The target is a T3SS effector of the NleG family from Escherichia.

Target sequence: CPLTLDKHANGVFMRNSQGAEICSLYDKDALVQLVETGGAHPLSREPITESMIMRKDECHFDTKREAFCCK

Starting binder sequence: QSEEERARRQFPALNSPEGRRALRVMLDVVRRGRTGEEAAEEIRRRLSSSSERRWASAAQQAVRALFREGGHRHLSVAALAQLFMYHFFSQ

This is the structural model for those sequences.
Amino acid sequence: CPLTLDKHANGVFMRNSQGAEICSLYDKDALVQLVETGGAHPLSREPITESMIMRKDECHFDTKREAFCCK
Amino acid sequence: QSEEERARRQFPALNSPEGRRALRVMLDVVRRGRTGEEAAEEIRRRLSSSSERRWASAAQQAVRALFREGGHRHLSVAALAQLFMYHFFSQ
């Protein structure tokens, strides 16, 4: 059921580049598909690594930087 | 060729009629609101249909959070869209 699946749709944070504090929000299903097909990081063009993928509770919105950030 | 179009490419859910309208309302309200509660109430009024309920809730949460932090008047469309979708995905 598409409506049931939509109830559980989530965003996932990924660092903008390896080791970056600044991160961006992505659609979870789109990101999973990108990784499964071996796609490069959309912003940095580097390989996507697990250390780039952040949980929702690891990131916060920083108004000064106008971006989501993680440690 | 707008920042809104870029946001819709990043978040396909924003291509729905409800999502497009909610983003526009939020952008307008953030630039014009004096408090998070005033902004949230305006959003509730302008996105009042049942099909817009989830979108309105996310926008209300986003503007309340944004106004608590300050600096909202100069936030880019890209940043606002991410904050908006953060709350949308969190429901």
């Amino acid at each position: 059921c598409p409506l049931t699946l939509d109830k559980h749709a989530n965003g996932v944070f990924m660092r903008n580049s390896q080791g970056a504090e600044i991160c961006s929000l992505y659609d979870k299903d789109a990101l999973v598909q990108l990784v499964e097909t071996g796609g490069a990081h959309p912003l940095s063009r580097e390989p996507i690594t697990e250390s780039m993928i952040m949980r929702k509770d690891e990131c916060h919105f920083d108004t000064k930087r106008e971006a989501f950030c993680c440690k | 060729q707008s920042e809104e179009e870029r946001a819709r490419r990043q978040f396909p859910a924003l291509n729905s009629p409800e999502g497009r309208r909610a983003l526009r309302v939020m952008l307008d309200v953030v630039r014009r609101g004096r408090t998070g509660e005033e902004a949230a109430e305006e959003i509730r009024r302008r996105l009042s249909s049942s099909s817009e309920r989830r979108w309105a809730s996310a926008a209300q949460q986003a503007v309340r959070a944004l106004f608590r932090e300050g600096g909202h008047r100069h936030l880019s469309v890209a940043a606002l869209a991410q904050l908006f979708m953060y709350h949308f995905f969190s429901q």

All structures and outcomes here are computed predictions, plausible but not checked by experiment.

## Mutant 1

Q: The starting minibinder is the template, the best design so far. What happens on changing its phenylalanine 11 to glutamine and phenylalanine 89 to lysine?

A: The pair is expected to reduce affinity greatly. In the template, loop residue Phe11 rests on the target's Leu25, while Phe89, in helix 5, lies against the target's Asn10, Gly11, Leu25 and Asp27. The mutant has no reliable bound structure. Swapping both rings for polar side chains probably uncovers the greasy Leu25, though the two effects cannot be separated.

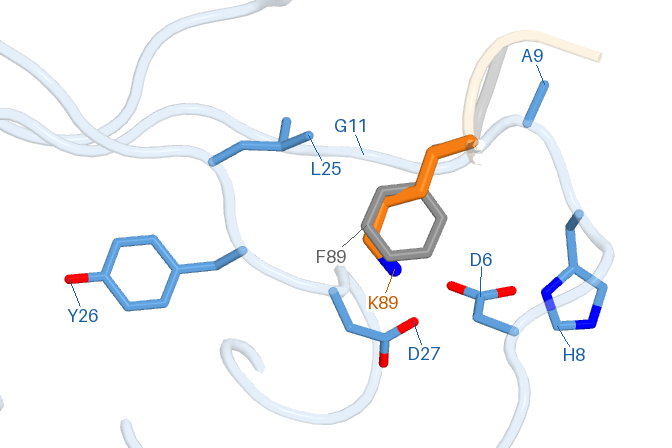
Phenylalanine 89 to lysine near the target's Gly11, Leu25 and Asp27, with the old side chain gray, the new one orange and target residues blue. Dashes in these pictures mark polar contacts in a single prediction; the discussion ignores those that don't recur across predictions.

## Mutant 2

Q: What follows from changing tyrosine 86 to valine and phenylalanine 89 to aspartate, both in the binder's helix 5?

A: A large reduction in affinity is expected. The template's Tyr86 sits against the target's Phe13, Lys56 and Phe68. Valine may be too short to span that patch, and aspartate would put a negative charge near the target's Asp27. These are inferences, since the mutant cannot be placed with confidence.

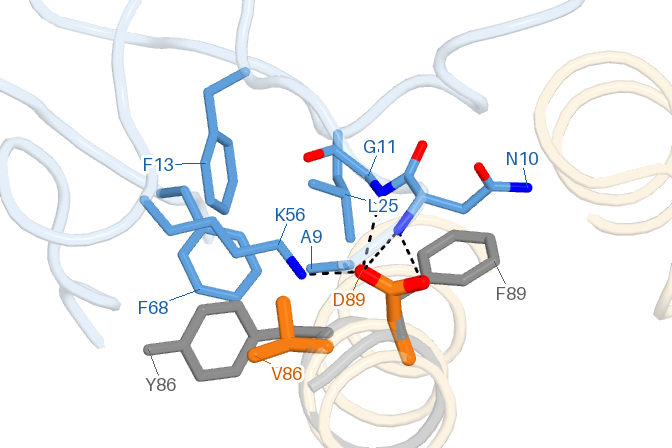
Tyrosine 86 to valine and phenylalanine 89 to aspartate, with the target's Gly11, Phe13, Leu25, Lys56 and Phe68.

## Mutant 3

Q: How does the binder fare with tyrosine 86 to tryptophan and phenylalanine 89 to asparagine?

A: Affinity is expected to fall sharply. No dependable complex emerges. Tryptophan keeps an aromatic ring for the target's Phe13, but asparagine offers little to cover its Leu25. Losing Phe89 might account for everything, so tryptophan's own effect is unknown.

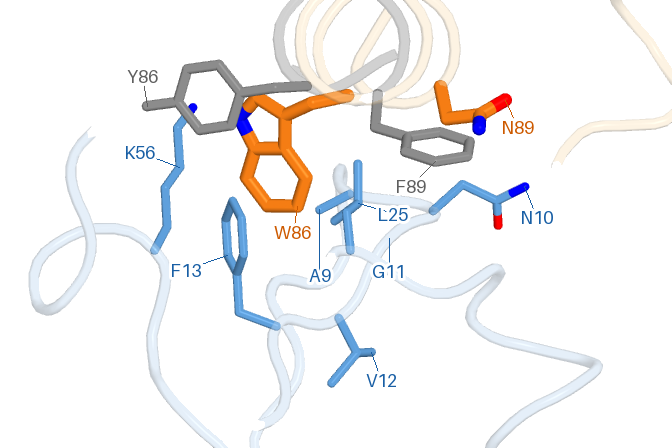
Tyrosine 86 to tryptophan and phenylalanine 89 to asparagine, with the target's Asn10, Phe13, Leu25 and Lys56.

## Mutant 4

Q: What about glutamate 69 to aspartate, in helix 4, with glutamine 82 to isoleucine, in helix 5?

A: These changes are expected to reduce affinity severely. The template's Glu69 only grazes the target's Thr63, whereas Gln82 fits against the target's Ser24 and Phe68 and hydrogen-bonds to its Leu25 backbone. Isoleucine's side chain cannot make that bond, making it the likelier cause, although the mutant's placement is too uncertain to tell.

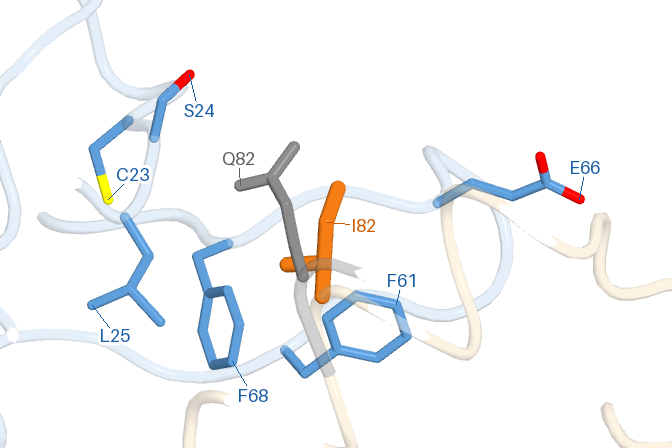
Glutamine 82 to isoleucine, with the target's Ser24, Leu25 and Phe68.

## Mutant 5

Q: What do glutamine 82 to asparagine and leucine 83 to phenylalanine do together?

A: They are expected to reduce affinity by a wide margin, and the binding arrangement becomes uncertain. Asparagine keeps the amide but is one carbon shorter, perhaps too short to reach the target's Leu25 backbone. The template's Leu83 leans on the target's Phe61, where a larger, rigid ring might crowd. Either could be responsible.

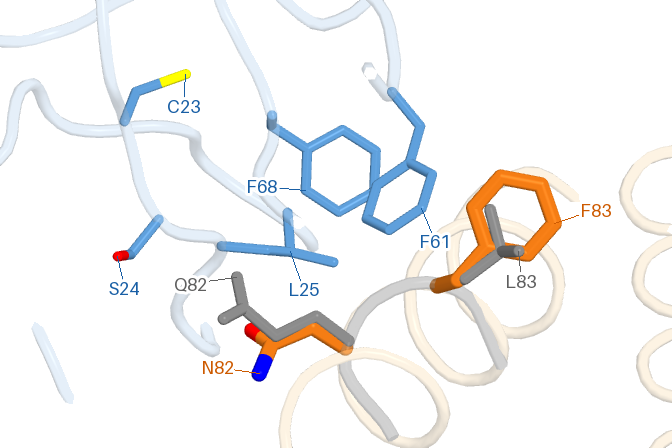
Glutamine 82 to asparagine and leucine 83 to phenylalanine, with the target's Ser24, Leu25, Phe61 and Phe68.

## Mutant 6

Q: What is the effect of glutamate 69 to isoleucine plus phenylalanine 89 to histidine?

A: Much lower affinity is expected. No trustworthy bound structure is found. Histidine is flat like phenylalanine, but smaller and more polar, so it may cover the target's Gly11 and Leu25 poorly. Isoleucine, facing the target's polar Thr63, could also contribute.

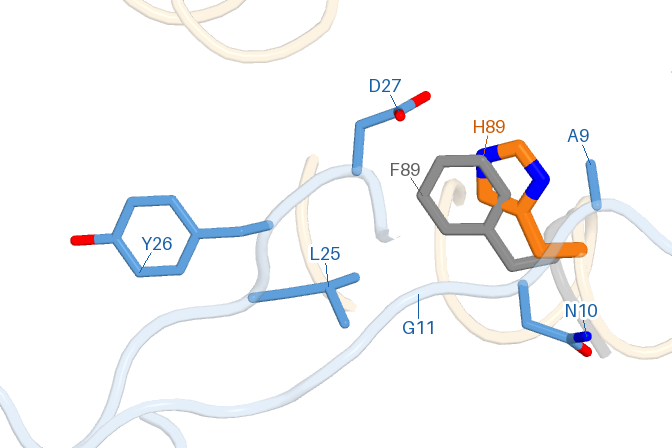
Phenylalanine 89 to histidine, overlaid on the template's pose, with the target's Asn10, Gly11, Leu25 and Asp27.

## Mutant 7

Q: What does tyrosine 86 to histidine do alone?

A: This change is expected to reduce affinity. His86 still meets the target's Phe13 and Phe68 but loses tyrosine's contact with Lys56. The longer tyrosine seems to bridge the whole patch, and the template keeps it.

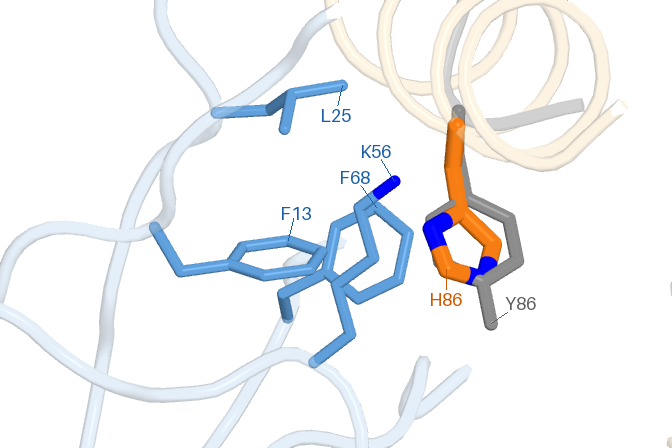
Tyrosine 86 to histidine, with the target's Phe13, Lys56 and Phe68.

## Mutant 8

Q: What comes of alanine 79 to valine, in helix 5, and glutamine 91 to methionine, at the binder's C-terminus?

A: Reduced affinity is expected. Val79 touches the target's Phe61 as alanine did, and neither residue at 91 makes lasting contact. Elsewhere, the binder's Leu75 loses the target's Glu66, and its Phe89 loses the target's Leu25. Valine's extra bulk may nudge the helix out of place, though its effect is not isolated.

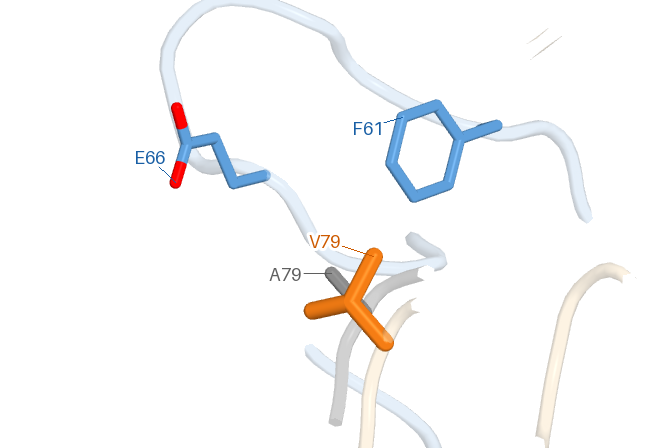
Alanine 79 to valine, with the target's Phe61 and Glu66.

## Mutant 9

Q: What if glycine 33, in a binder loop, is changed to alanine?

A: Affinity is expected to stay about the same. Neither residue engages the target, and the change is not carried forward.

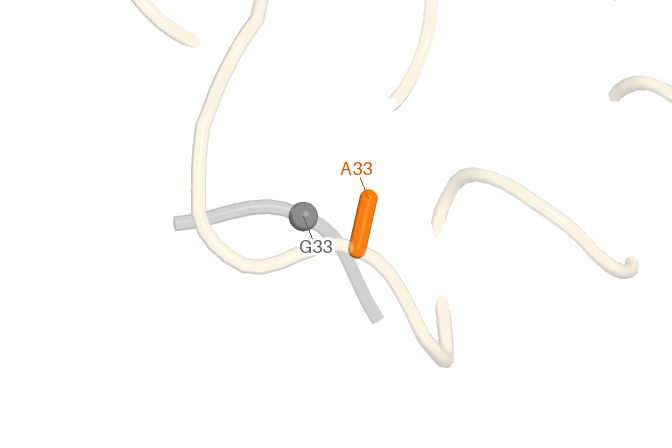
Glycine 33 to alanine, with no target residue near enough to draw.

## Mutant 10

Q: How do glutamate 69 to aspartate and alanine 79 to arginine affect the binder?

A: The expected result is a steep reduction in affinity, with no convincing complex. Arginine is long and charged, and may not fit where alanine sits against the target's Phe61. Both larger residues tried at 79 appear in poorer designs, suggesting limited room, but aspartate 69 may share the blame.

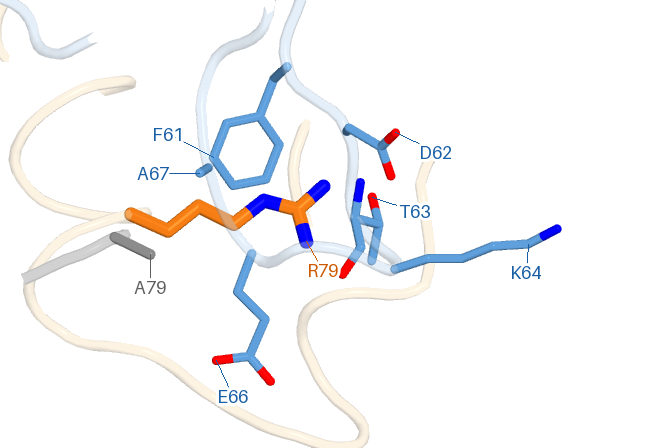
Alanine 79 to arginine, overlaid on the template's pose, with the target's Phe61, Thr63 and Glu66.

## Mutant 11

Q: What results from arginine 8 to tyrosine, in helix 1, and glutamate 69 to glutamine?

A: The pair is expected to enhance affinity, and this mutant becomes the template. Where glutamate merely brushed the target's Thr63, Gln69 settles against it and hydrogen-bonds to both its side chain and backbone. Glutamine keeps glutamate's reach and adds a hydrogen-bond donor, a combination that aspartate and isoleucine lack. Position 8 has no stable target contact before or after, so Gln69 is the more visible explanation, though it is not tested alone.

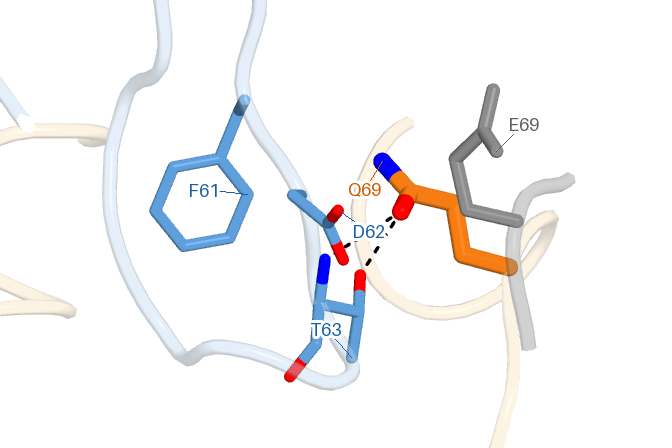
Glutamate 69 to glutamine, with the target's Phe61, Asp62 and Thr63.

## Mutant 12

Q: What happens with leucine 83 to valine and methionine 85 to serine, both in helix 5?

A: Affinity is expected to drop greatly. Val83 still contacts the target's Phe61, and Ser85, like methionine, just skims its Leu25. The losses lie elsewhere: the binder's Gln10 gives up its hydrogen bond to the target's Leu25 backbone, while its Gln82 and Tyr86 part from the target's Ser24 and Lys56, respectively. Smaller side chains that favor helices less may unsettle helix 5.

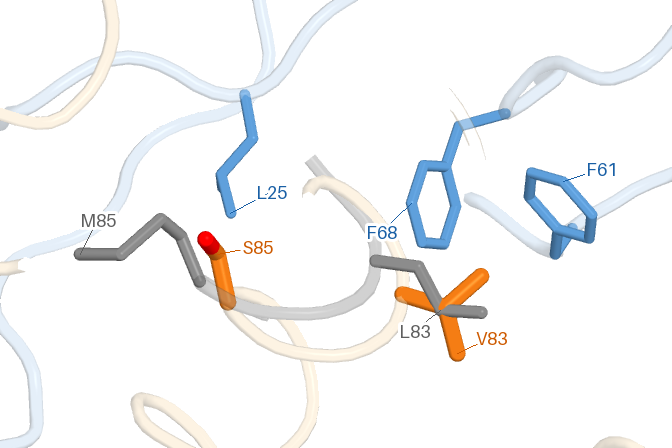
Leucine 83 to valine and methionine 85 to serine, with the target's Leu25, Phe61 and Phe68.

## Mutant 13

Q: What about glutamine 10 to phenylalanine, in helix 1, with glutamate 52 to arginine, in a loop?

A: Enhanced affinity is expected, so both changes join the template. Gln10 hydrogen-bonded to the target's Leu25 backbone and touched its Tyr26. Phe10 instead nestles against the target's Ser24, Tyr26 and Leu43, and forms a backbone-to-backbone hydrogen bond with its Asp27. The binder's Gln82 also gains contact with the target's Leu25, while its Leu75 loses the target's Phe61.

Burying a ring against this largely nonpolar patch plausibly outweighs the lost bond. Position 52 makes no steady contact in either form, but an indirect contribution remains possible.

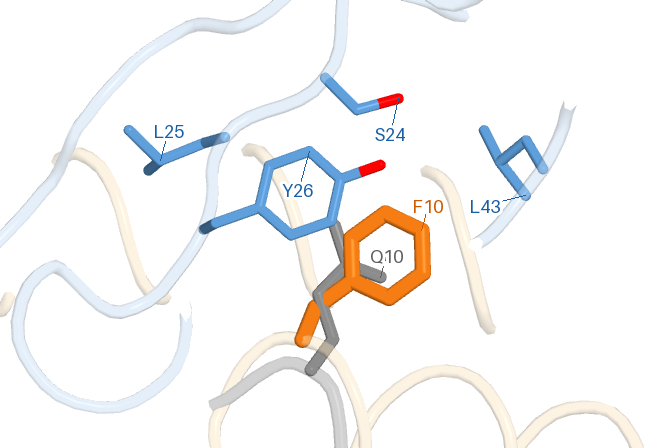
Glutamine 10 to phenylalanine, with the target's Ser24, Leu25, Tyr26 and Leu43.

## Mutant 14

Q: What does phenylalanine 89 to glutamine do by itself?

A: It is expected to reduce affinity drastically. The binder no longer has a well-defined position on the target. This isolates position 89: a flexible polar chain apparently cannot replace the ring lying across the target's Asn10, Gly11, Leu25 and Asp27. That agrees with the earlier mutants carrying lysine, aspartate, asparagine or histidine here.

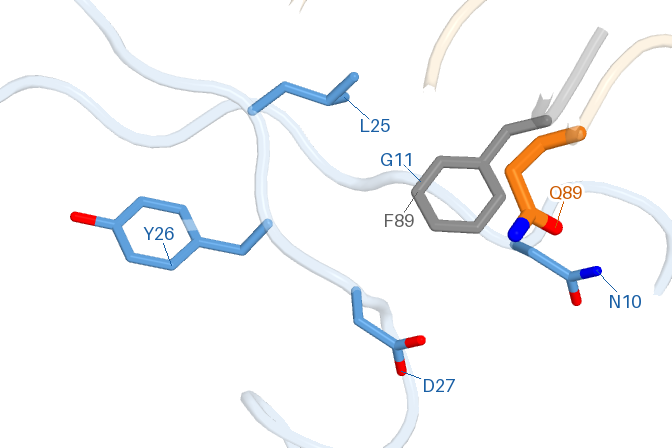
Phenylalanine 89 to glutamine, overlaid on the template's pose, with the target's Asn10, Gly11, Leu25 and Asp27.

## Mutant 15

Q: What does glycine 33 to alanine do in the current template?

A: Here it is expected to enhance affinity, and it is kept. Position 33 still stays clear of the target, so contacts do not explain the gain. Alanine might stiffen the loop, but the same change was neutral in the starting design, so the benefit may depend on context.

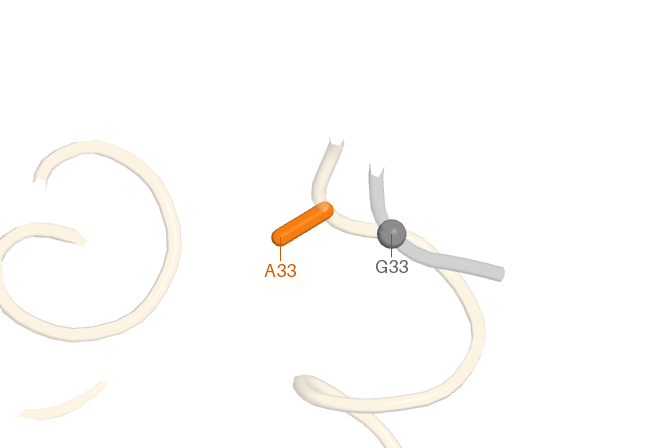
Glycine 33 to alanine, with no target residue within drawing range.

## Mutant 16

Q: What is the effect of methionine 85 to leucine?

A: A large reduction in affinity is expected. The mutant yields no credible complex, although Met85 only glances off the target's Leu25, a contact too light to explain the loss. Methionine's long, unbranched chain may support helix 5 in a way that neither leucine nor serine can.

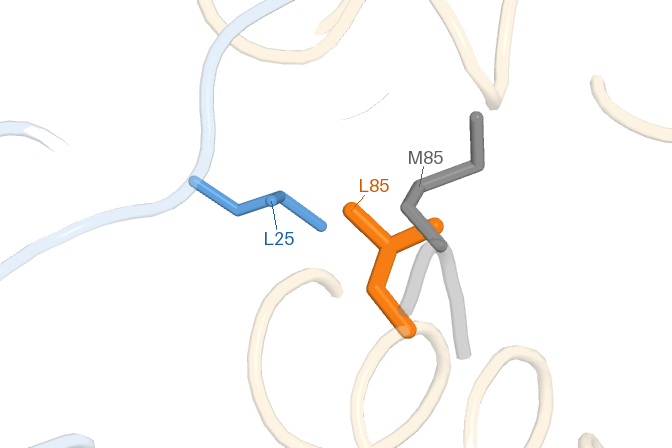
Methionine 85 to leucine, with the target's Leu25.

## The final design

The best design is mutant 15, which carries arginine 8 to tyrosine, glutamine 10 to phenylalanine, glycine 33 to alanine, glutamate 52 to arginine and glutamate 69 to glutamine. Its interface is modelled with confidence, and it is expected to have much higher affinity than the starting binder.

Final binder sequence: QSEEERAYRFFPALNSPEGRRALRVMLDVVRRARTGEEAAEEIRRRLSSSSRRRWASAAQQAVRALFRQGGHRHLSVAALAQLFMYHFFSQ

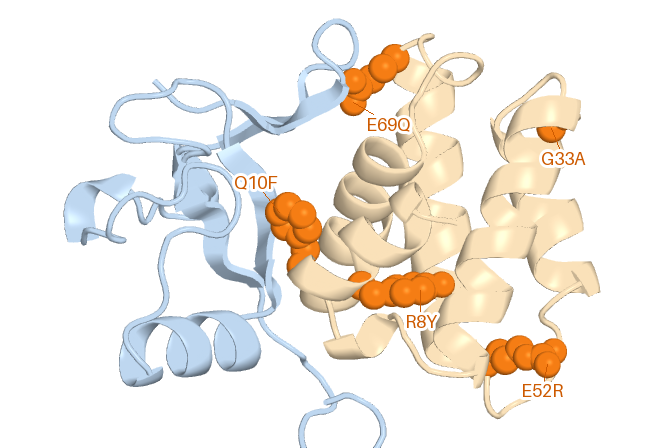
The final complex, with the target pale blue, the binder pale orange and side chains that differ from the start as orange spheres.

## What the target wants

The predictions favor an interface built on the binder's helix 5. Phe89 supplies a nonpolar ring over the target's Gly11 and Leu25, and Tyr86 a long aromatic side chain across its Phe13, Lys56 and Phe68. Gln82 offers an amide that reaches the target's Leu25 backbone, while Leu75 and Leu83 give nonpolar cover to its Phe61.

Around this core, the favored designs place the binder's Phe10 against the target's Tyr26 and Leu43, Phe11 against its Leu25, and a hydrogen-bonding Gln69 at its Thr63. The evidence for these positions, and for 79, 82 and 83, comes from paired changes.

The predictions argue most clearly against polar residues at binder position 89, a shorter ring at 86 and replacing Met85, despite its slight contact. More tentatively, they disfavor added bulk at 79 and departures from Gln82 or Leu83.